# Fitting a minibinder to a DUF192 surface

A methionine sits at the heart of this site, on a strand flanked by aromatic side chains, with arginines around the rim. The target is a DUF192 domain-containing protein from a Verrucomicrobiota bacterium, and the binder is a 63-residue miniprotein that lays two helices against it. Every structure here, and every effect on binding, is a computed prediction rather than a measurement.

Target sequence: MISVFRKDGLPLVHNVEWGSGSWRRARGLIGAASLSTDHGLVLVPCRAIHTWFMRFSLDIIFFSHEGRVVRMAARVKPFRMVWGGWLAWGVMEMQSGWFPWAHLKEGDQLIFKSKEGKSC

Starting binder: DEEALEELEEALFDEMERVFHEALDRVLGRLGEPSEETKEAFLELIERAMEVFVRVSDELRRQ

Computed backbone of the complex, before any changes:
Amino acid sequence: MISVFRKDGLPLVHNVEWGSGSWRRARGLIGAASLSTDHGLVLVPCRAIHTWFMRFSLDIIFFSHEGRVVRMAARVKPFRMVWGGWLAWGVMEMQSGWFPWAHLKEGDQLIFKSKEGKSC
Amino acid sequence: DEEALEELEEALFDEMERVFHEALDRVLGRLGEPSEETKEAFLELIERAMEVFVRVSDELRRQ
């Protein structure tokens, strides 16, 4: 589990699973009826996602290798595909309806902190 | 040049989504809910197409 912050320390999401390498790791979302609030999934490397056969809408944030937001897509409905762009290196996915979009814009720096690893 | 490539990539990606919508509608339109096996096959097709797309994008920008 990891937590995600804006560079200035503003907490964004507290319970994010970190997945490496494959859309197949995200397939668990396809069967789920929902995700909890304050929960997300990060996939790296990942520059595109799809929502085929999902049962809820997603909020999507693509970020560069350095952790900068390069593309945002809110309320992506099931049966869609989203290209993050050539600068995208990873993506964070969340169920729509709770993420504080007013506090994030393209270019913002994200900070990822492991709850098991010390943040100091 | 990079803006043109990005615009092309977005347009092609959107077209790929449209094609998969048409494909699903044509193959499964009269069957109602697809079986789990059919869903898995379609997902595999989509994900492989996305992998190829990413490789093409990387190759175009490697020059």

That methionine is the target's Met81. The binder's first helix runs past it and the target's Phe79 and Trp83, while the second reaches toward the target's His50, Trp23 and Arg27. Swaps are always in the binder, and each variant is compared with the parent, the best design so far.

## 1. Position 20

Changing phenylalanine 20 to valine makes the design rank better, and it becomes the parent. The ring lay against target Trp52 and Met81, whereas valine only grazes Met81. Binder Met16 now packs on Met81 and binder Glu17 forms a salt bridge with target Arg80, so the smaller side chain may let the first helix settle more comfortably.

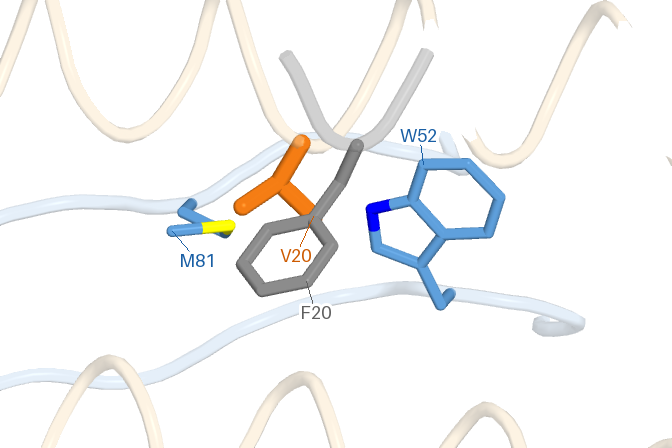
Phenylalanine 20 to valine beside target Trp52 and Met81, with the old side chain gray, the new one orange and target residues blue. Only one of the repeated predictions is pictured each time, with dashes for its possible hydrogen bonds; some don't hold up in repeat predictions, and the text doesn't count them.

## 2. Positions 17, 21 and 53

Glutamate 17 to tyrosine, histidine 21 to tryptophan and phenylalanine 53 to methionine together rank far worse. In the parent, binder Glu17 and His21 hydrogen-bond to the target backbone at Met81 and Phe79, and binder Phe53 rests on target Trp83. Bulkier rings might disrupt those bonds, but the variant has no reliable modelled placement to inspect.

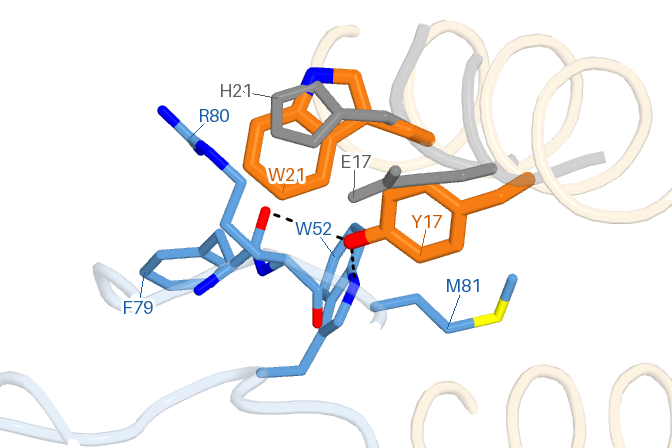
Glutamate 17 to tyrosine and histidine 21 to tryptophan, with target Trp52, Phe79, Arg80 and Met81.

## 3. Positions 24, 39 and 58

With leucine 24 to phenylalanine, lysine 39 to tryptophan and aspartate 58 to glutamine, the variant ranks worse. Position 24 extends its reach from target Trp52 to Phe53 and Phe79, and position 39 stays on target Phe53. Neutral glutamine, however, trades a salt bridge with target Arg47 for contact with Trp86, which may outweigh the added packing.

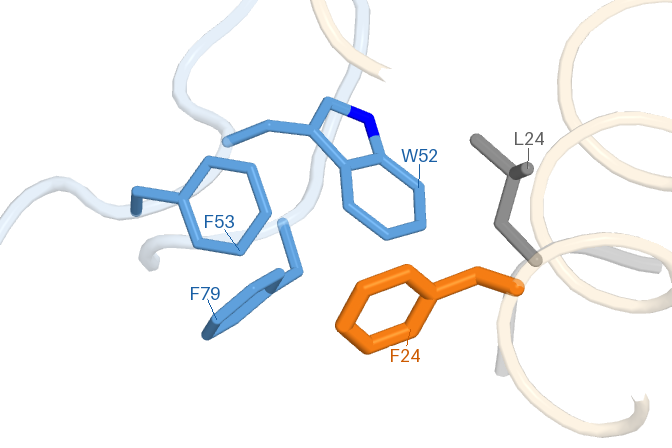
Leucine 24 to phenylalanine among target Trp52, Phe53 and Phe79.

## 4. Positions 28, 44 and 47

This variant carries leucine 28 to valine, glutamate 44 to arginine and glutamate 47 to histidine, and ranks worse. Binder His47 keeps a hydrogen bond to target His50 but loses the salt bridge with Arg27, and binder Val28 falls short of target Phe53. Removing two acids near an arginine plausibly weakens the predicted attraction.

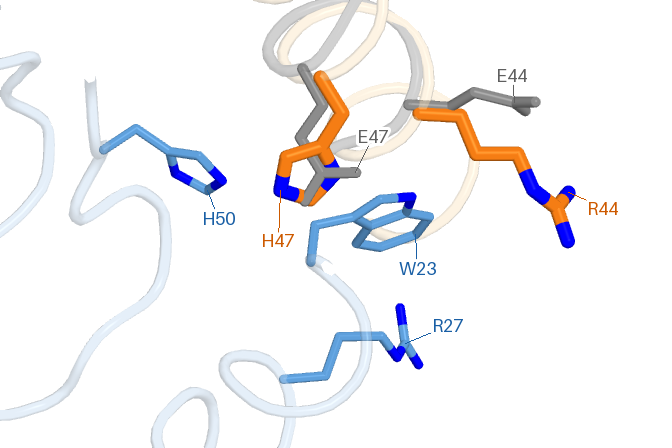
Glutamate 47 to histidine and glutamate 44 to arginine near target Trp23, Arg27 and His50.

## 5. Position 9

Glutamate 9 to valine, alone, ranks worse. Valine packs on target Trp83 and Trp86, which glutamate only brushed. Yet binder Arg61 now lies close to target Arg47, and repulsion between these positive charges may be the cost.

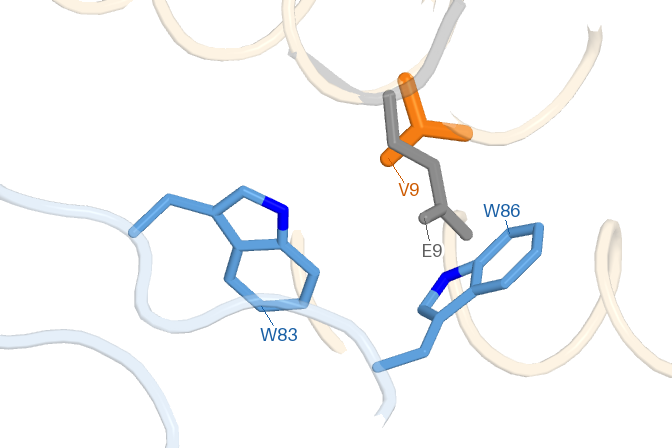
Glutamate 9 to valine beside target Trp83 and Trp86.

## 6. Positions 10, 21 and 53

Swapping glutamate 10 to leucine, histidine 21 to phenylalanine and phenylalanine 53 to leucine ranks far worse. Position 10 exchanges its salt bridge with target Arg71 for contact with Trp83, while position 53 loses Trp83. Binder Phe21 still packs but, lacking ring nitrogens, cannot hydrogen-bond to the backbone of target Phe79. Any of these losses could contribute.

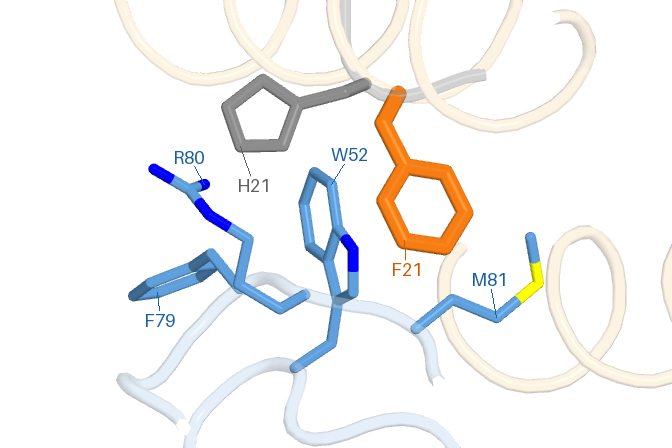
Histidine 21 to phenylalanine with target Trp52, Phe79, Arg80 and Met81.

## 7. Positions 9, 28 and 44

Glutamate 9 to glycine, leucine 28 to tyrosine and glutamate 44 to isoleucine rank far worse as a set. Position 28 loosens against target Phe53, and binder Glu47 loses its hydrogen bond to target His50. These modest changes hardly explain the drop, though glycine can destabilize a helix and two more acids are gone.

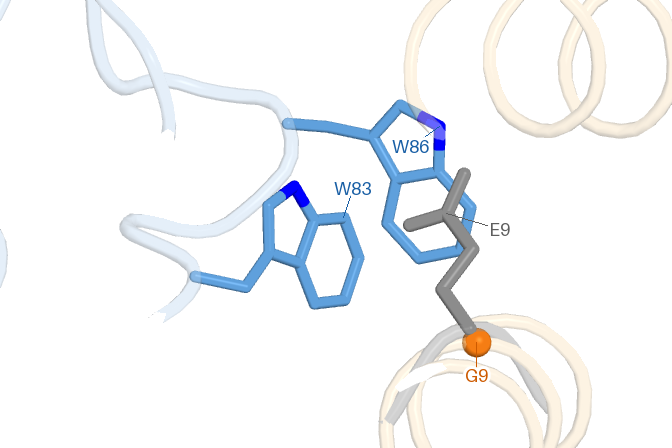
Glutamate 9 to glycine near target Trp83 and Trp86.

## 8. Positions 43, 51 and 61

Combining leucine 43 to glutamate, glutamate 51 to valine and arginine 61 to phenylalanine gives a variant that ranks far worse. Binder Leu43 lay against target Arg27, Ile30 and Phe53; glutamate loses the first two and brings a charge into a largely greasy patch. Positions 51 and 61 let go of target Trp23 and Trp86, and binder Glu47 loses its salt bridge.

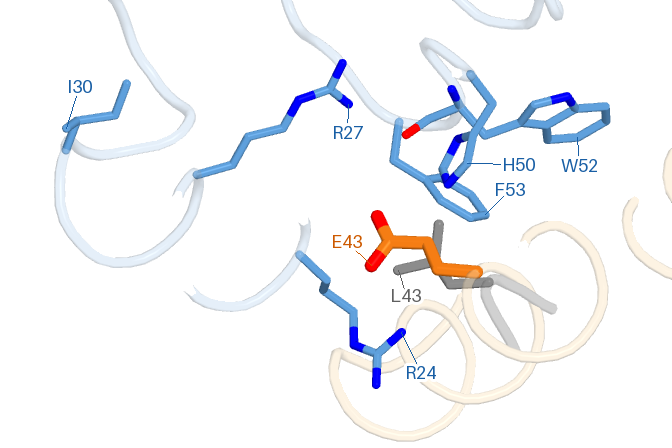
Leucine 43 to glutamate, with target residues including Arg27, Ile30, His50 and Phe53.

## 9. Positions 10, 43 and 54

Glutamate 10 to aspartate, leucine 43 to isoleucine and valine 54 to aspartate rank better, and all three pass to the new parent. Binder Asp10 preserves the salt bridge with target Arg71, and binder Ile43 keeps leucine's contacts while adding target His50. Binder Asp54 pairs with target Arg47, which valine scarcely reached. Each looks chemically suitable, but the credit cannot be divided.

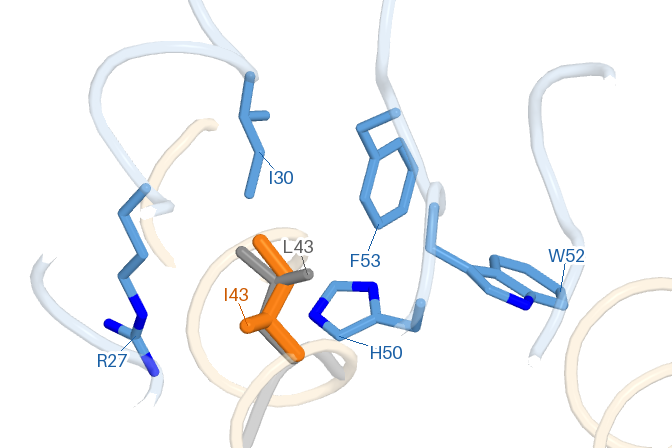
Leucine 43 to isoleucine against target Arg27, Ile30, His50, Trp52 and Phe53.

## 10. Positions 28, 43 and 61

With leucine 28 to valine, isoleucine 43 to alanine and arginine 61 to histidine, the design ranks worse. Binder His61 stays on target Trp86, but positions 28 and 43 both lose target Phe53. Alanine's methyl group seems too small for the space isoleucine filled.

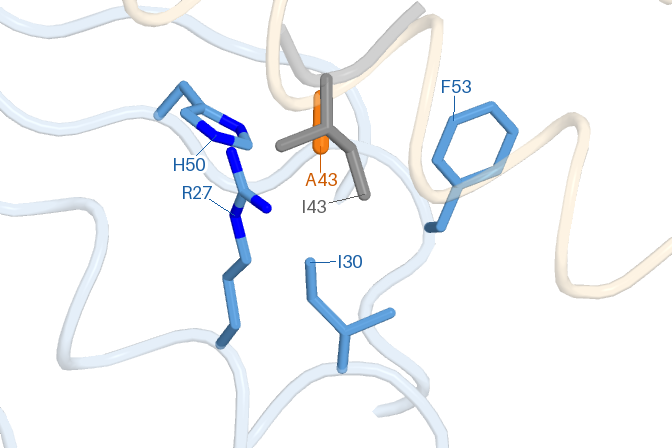
Isoleucine 43 to alanine near target Arg27, Ile30, His50 and Phe53.

## 11. Positions 13, 28 and 51

Phenylalanine 13 to methionine, leucine 28 to serine and glutamate 51 to asparagine together rank worse. Binder Phe13 spanned target Ala48, Met81, Val82 and Trp83; the narrower methionine retains only Met81 and Trp83. Serine loses target Phe53, and asparagine's new hydrogen bond to target Trp23 apparently does not compensate.

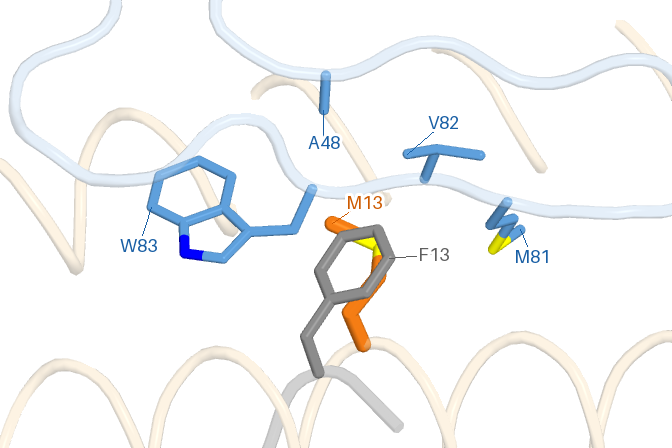
Phenylalanine 13 to methionine beside target Ala48, Met81, Val82 and Trp83.

## 12. Position 34

The single swap of proline 34 to leucine ranks worse. From the binder's loop, leucine presses on target Phe53, which proline only skimmed, but binder Leu28 loses that ring and binder Ile43 loses target Ile30. Proline's rigidity may help position the helices.

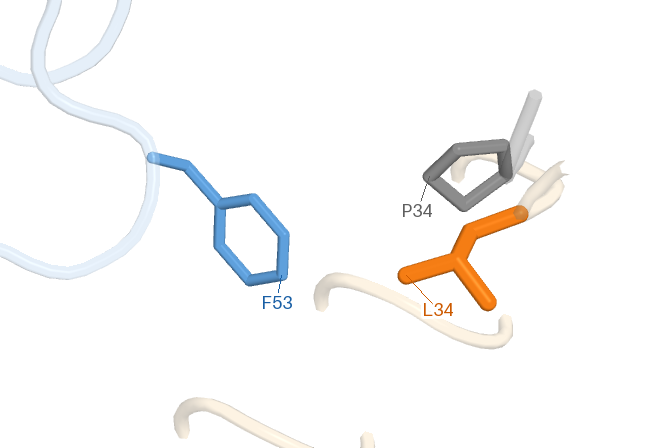
Proline 34 to leucine next to target Phe53.

## 13. Positions 16, 50 and 54

A variant with methionine 16 to leucine, methionine 50 to lysine and aspartate 54 to arginine ranks far worse. No trustworthy complex emerges, so only the parent offers clues. Lysine would put a charge where binder Met50 nestled among target Trp23, Ala48, Ile49, His50 and Met81, and arginine would replace attraction to target Arg47 with repulsion.

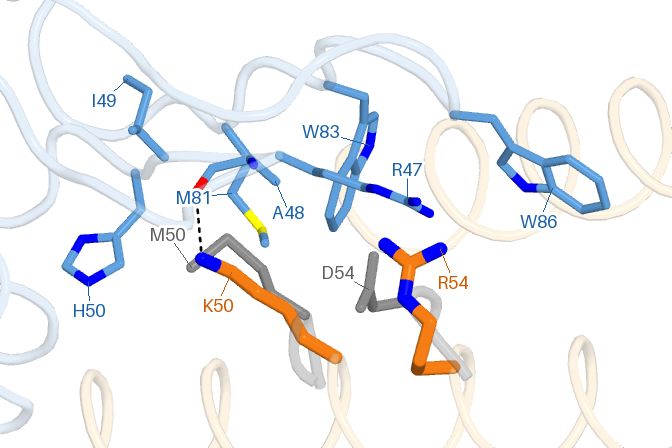
Methionine 50 to lysine and aspartate 54 to arginine, with target residues including Arg47, Ala48, His50 and Met81.

## 14. Positions 24, 27 and 50

Leucine 24 to tyrosine, valine 27 to leucine and methionine 50 to isoleucine rank better, making this the parent. Position 24 shifts from target Trp52 to Phe53, while binder Val20 and Phe42 pick up Trp52. Binder Ile50 keeps methionine's partners except target Ile49, and position 27 remains away from the interface. Improved aromatic packing is a possible cause, though no swap is isolated.

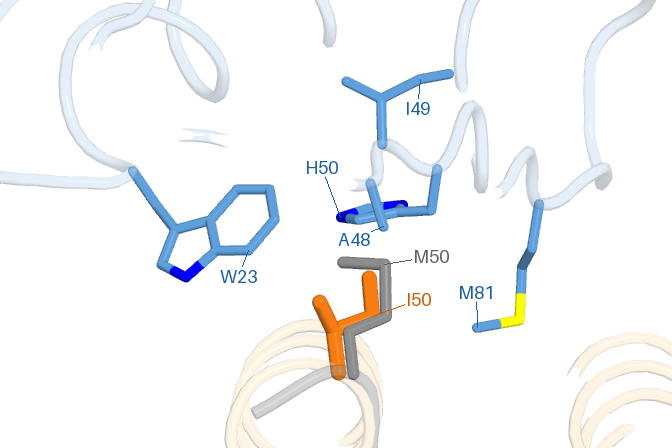
Methionine 50 to isoleucine among target Trp23, Ala48, Ile49, His50 and Met81.

## 15. Positions 16, 30 and 38

After methionine 16 to leucine, arginine 30 to glutamate and threonine 38 to histidine, the design ranks about the same, and the parent stays. Leucine sits closer against target Met81, while binder Ile50 loses target Ala48. Positions 30 and 38 have no lasting target contact before or after, consistent with little change.

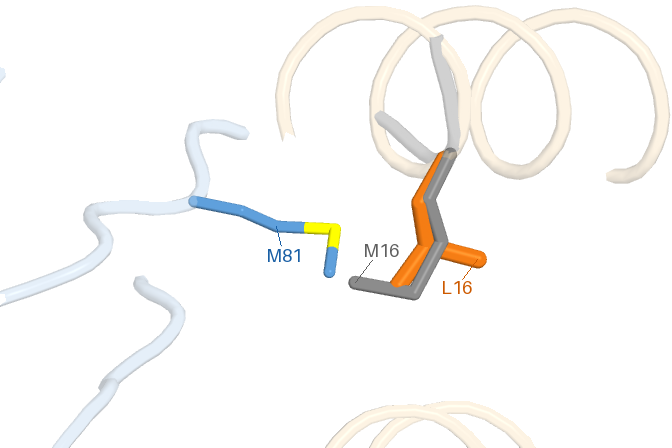
Methionine 16 to leucine beside target Met81.

## 16. Positions 13, 46 and 53

Phenylalanine 13 to arginine, isoleucine 46 to leucine and phenylalanine 53 to asparagine rank far worse. Arginine keeps only target Trp83, leucine loses target Met81, and asparagine scarcely reaches Trp83. The salt bridge with target Arg71 also goes. Polar side chains appear poor substitutes for the two rings covering this strand.

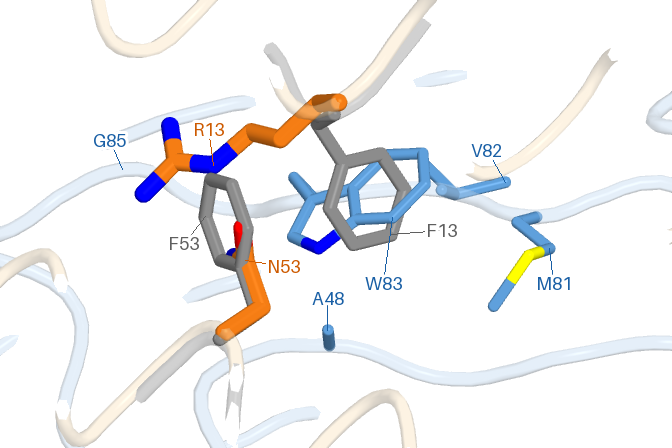
Phenylalanine 13 to arginine and phenylalanine 53 to asparagine near target Ala48, Met81, Val82 and Trp83.

## 17. Positions 17, 48 and 53

With glutamate 17 to isoleucine, arginine 48 to threonine and phenylalanine 53 to serine, the variant ranks far worse. Isoleucine still touches target Met81 but can supply neither the hydrogen bond to its backbone nor the salt bridge with Arg80. Serine loses target Trp83, probably a greater cost than threonine's loss of a faint contact with target Trp23.

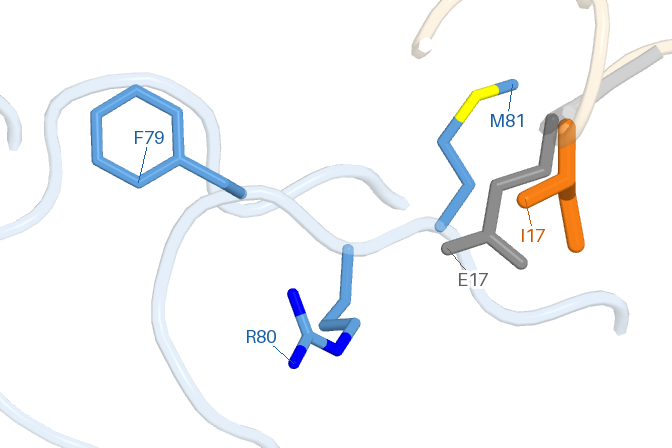
Glutamate 17 to isoleucine by target Phe79, Arg80 and Met81.

## 18. Positions 16, 46 and 47

Changing methionine 16 to isoleucine, isoleucine 46 to asparagine and glutamate 47 to phenylalanine ranks worse. Position 16 remains marginal, and asparagine keeps isoleucine's neighbors while placing a polar amide against target Trp52 and Met81. Binder Phe47 adds packing on target Ala26 and His50 but forfeits the Arg27 salt bridge, perhaps a poor exchange.

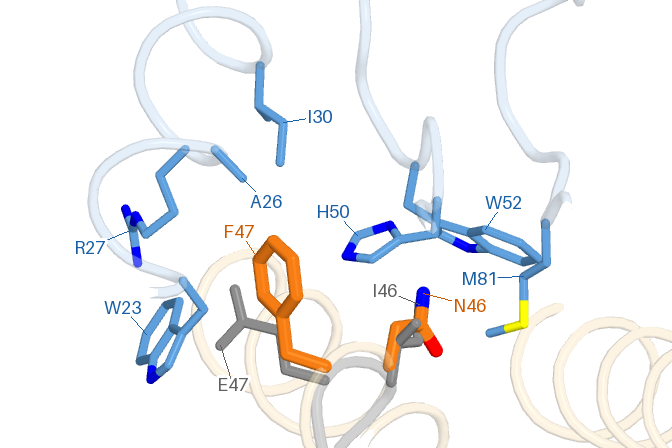
Isoleucine 46 to asparagine and glutamate 47 to phenylalanine, with target residues including Trp23, Arg27, His50, Trp52 and Met81.

## 19. Positions 20, 50 and 61

Valine 20 to phenylalanine, isoleucine 50 to arginine and arginine 61 to phenylalanine together rank far worse. Positions 20 and 61 keep their partners, although the first reverses an earlier gain. Binder Arg50 retains target Ala48 but loses Trp23, His50 and Met81, again suggesting that a positive charge fits poorly here.

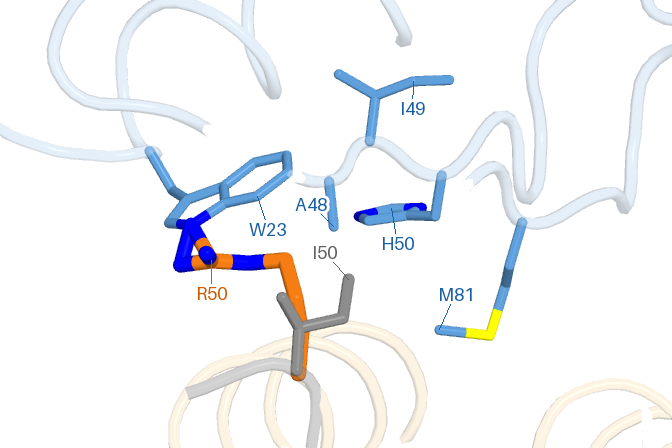
Isoleucine 50 to arginine among target Trp23, Ala48, Ile49, His50 and Met81.

## What the target wants

The best design is variant 14, which also carries the swaps of variants 1 and 9. It ranks far better than the start and has a confidently predicted interface.

Final binder: DEEALEELEDALFDEMERVVHEAYDRLLGRLGEPSEETKEAFIELIERAIEVFDRVSDELRRQ

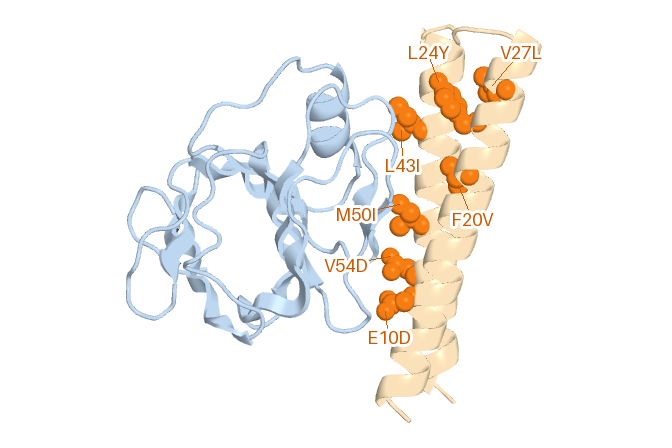
The final complex, with the target pale blue, the binder pale orange and side chains that differ from the start as orange spheres.

The predictions favor a well-fitted hydrophobic core. Binder Phe13 and Phe53 cover target Trp83, isoleucines at binder positions 43, 46 and 50 surround target His50, and binder Tyr24 and Phe42 meet target Phe53. At binder position 20, near target Met81, valine is preferred to phenylalanine.

Around this core, they favor binder Glu17 and His21 for hydrogen bonds to the target backbone, and acids facing the target's arginines: binder Asp10 for Arg71, Glu17 for Arg80, Glu47 for Arg27, and Asp54 and Asp58 for Arg47.

Most swaps come in groups, so these preferences are largely inferred. The predictions argue against charges at binder positions 13, 43 and 50, shrinking position 43 to alanine, replacing binder Phe53, and giving up salt bridges for extra packing. Even a new hydrophobic contact can accompany a worse ranking, as the single swaps at binder positions 9 and 34 show.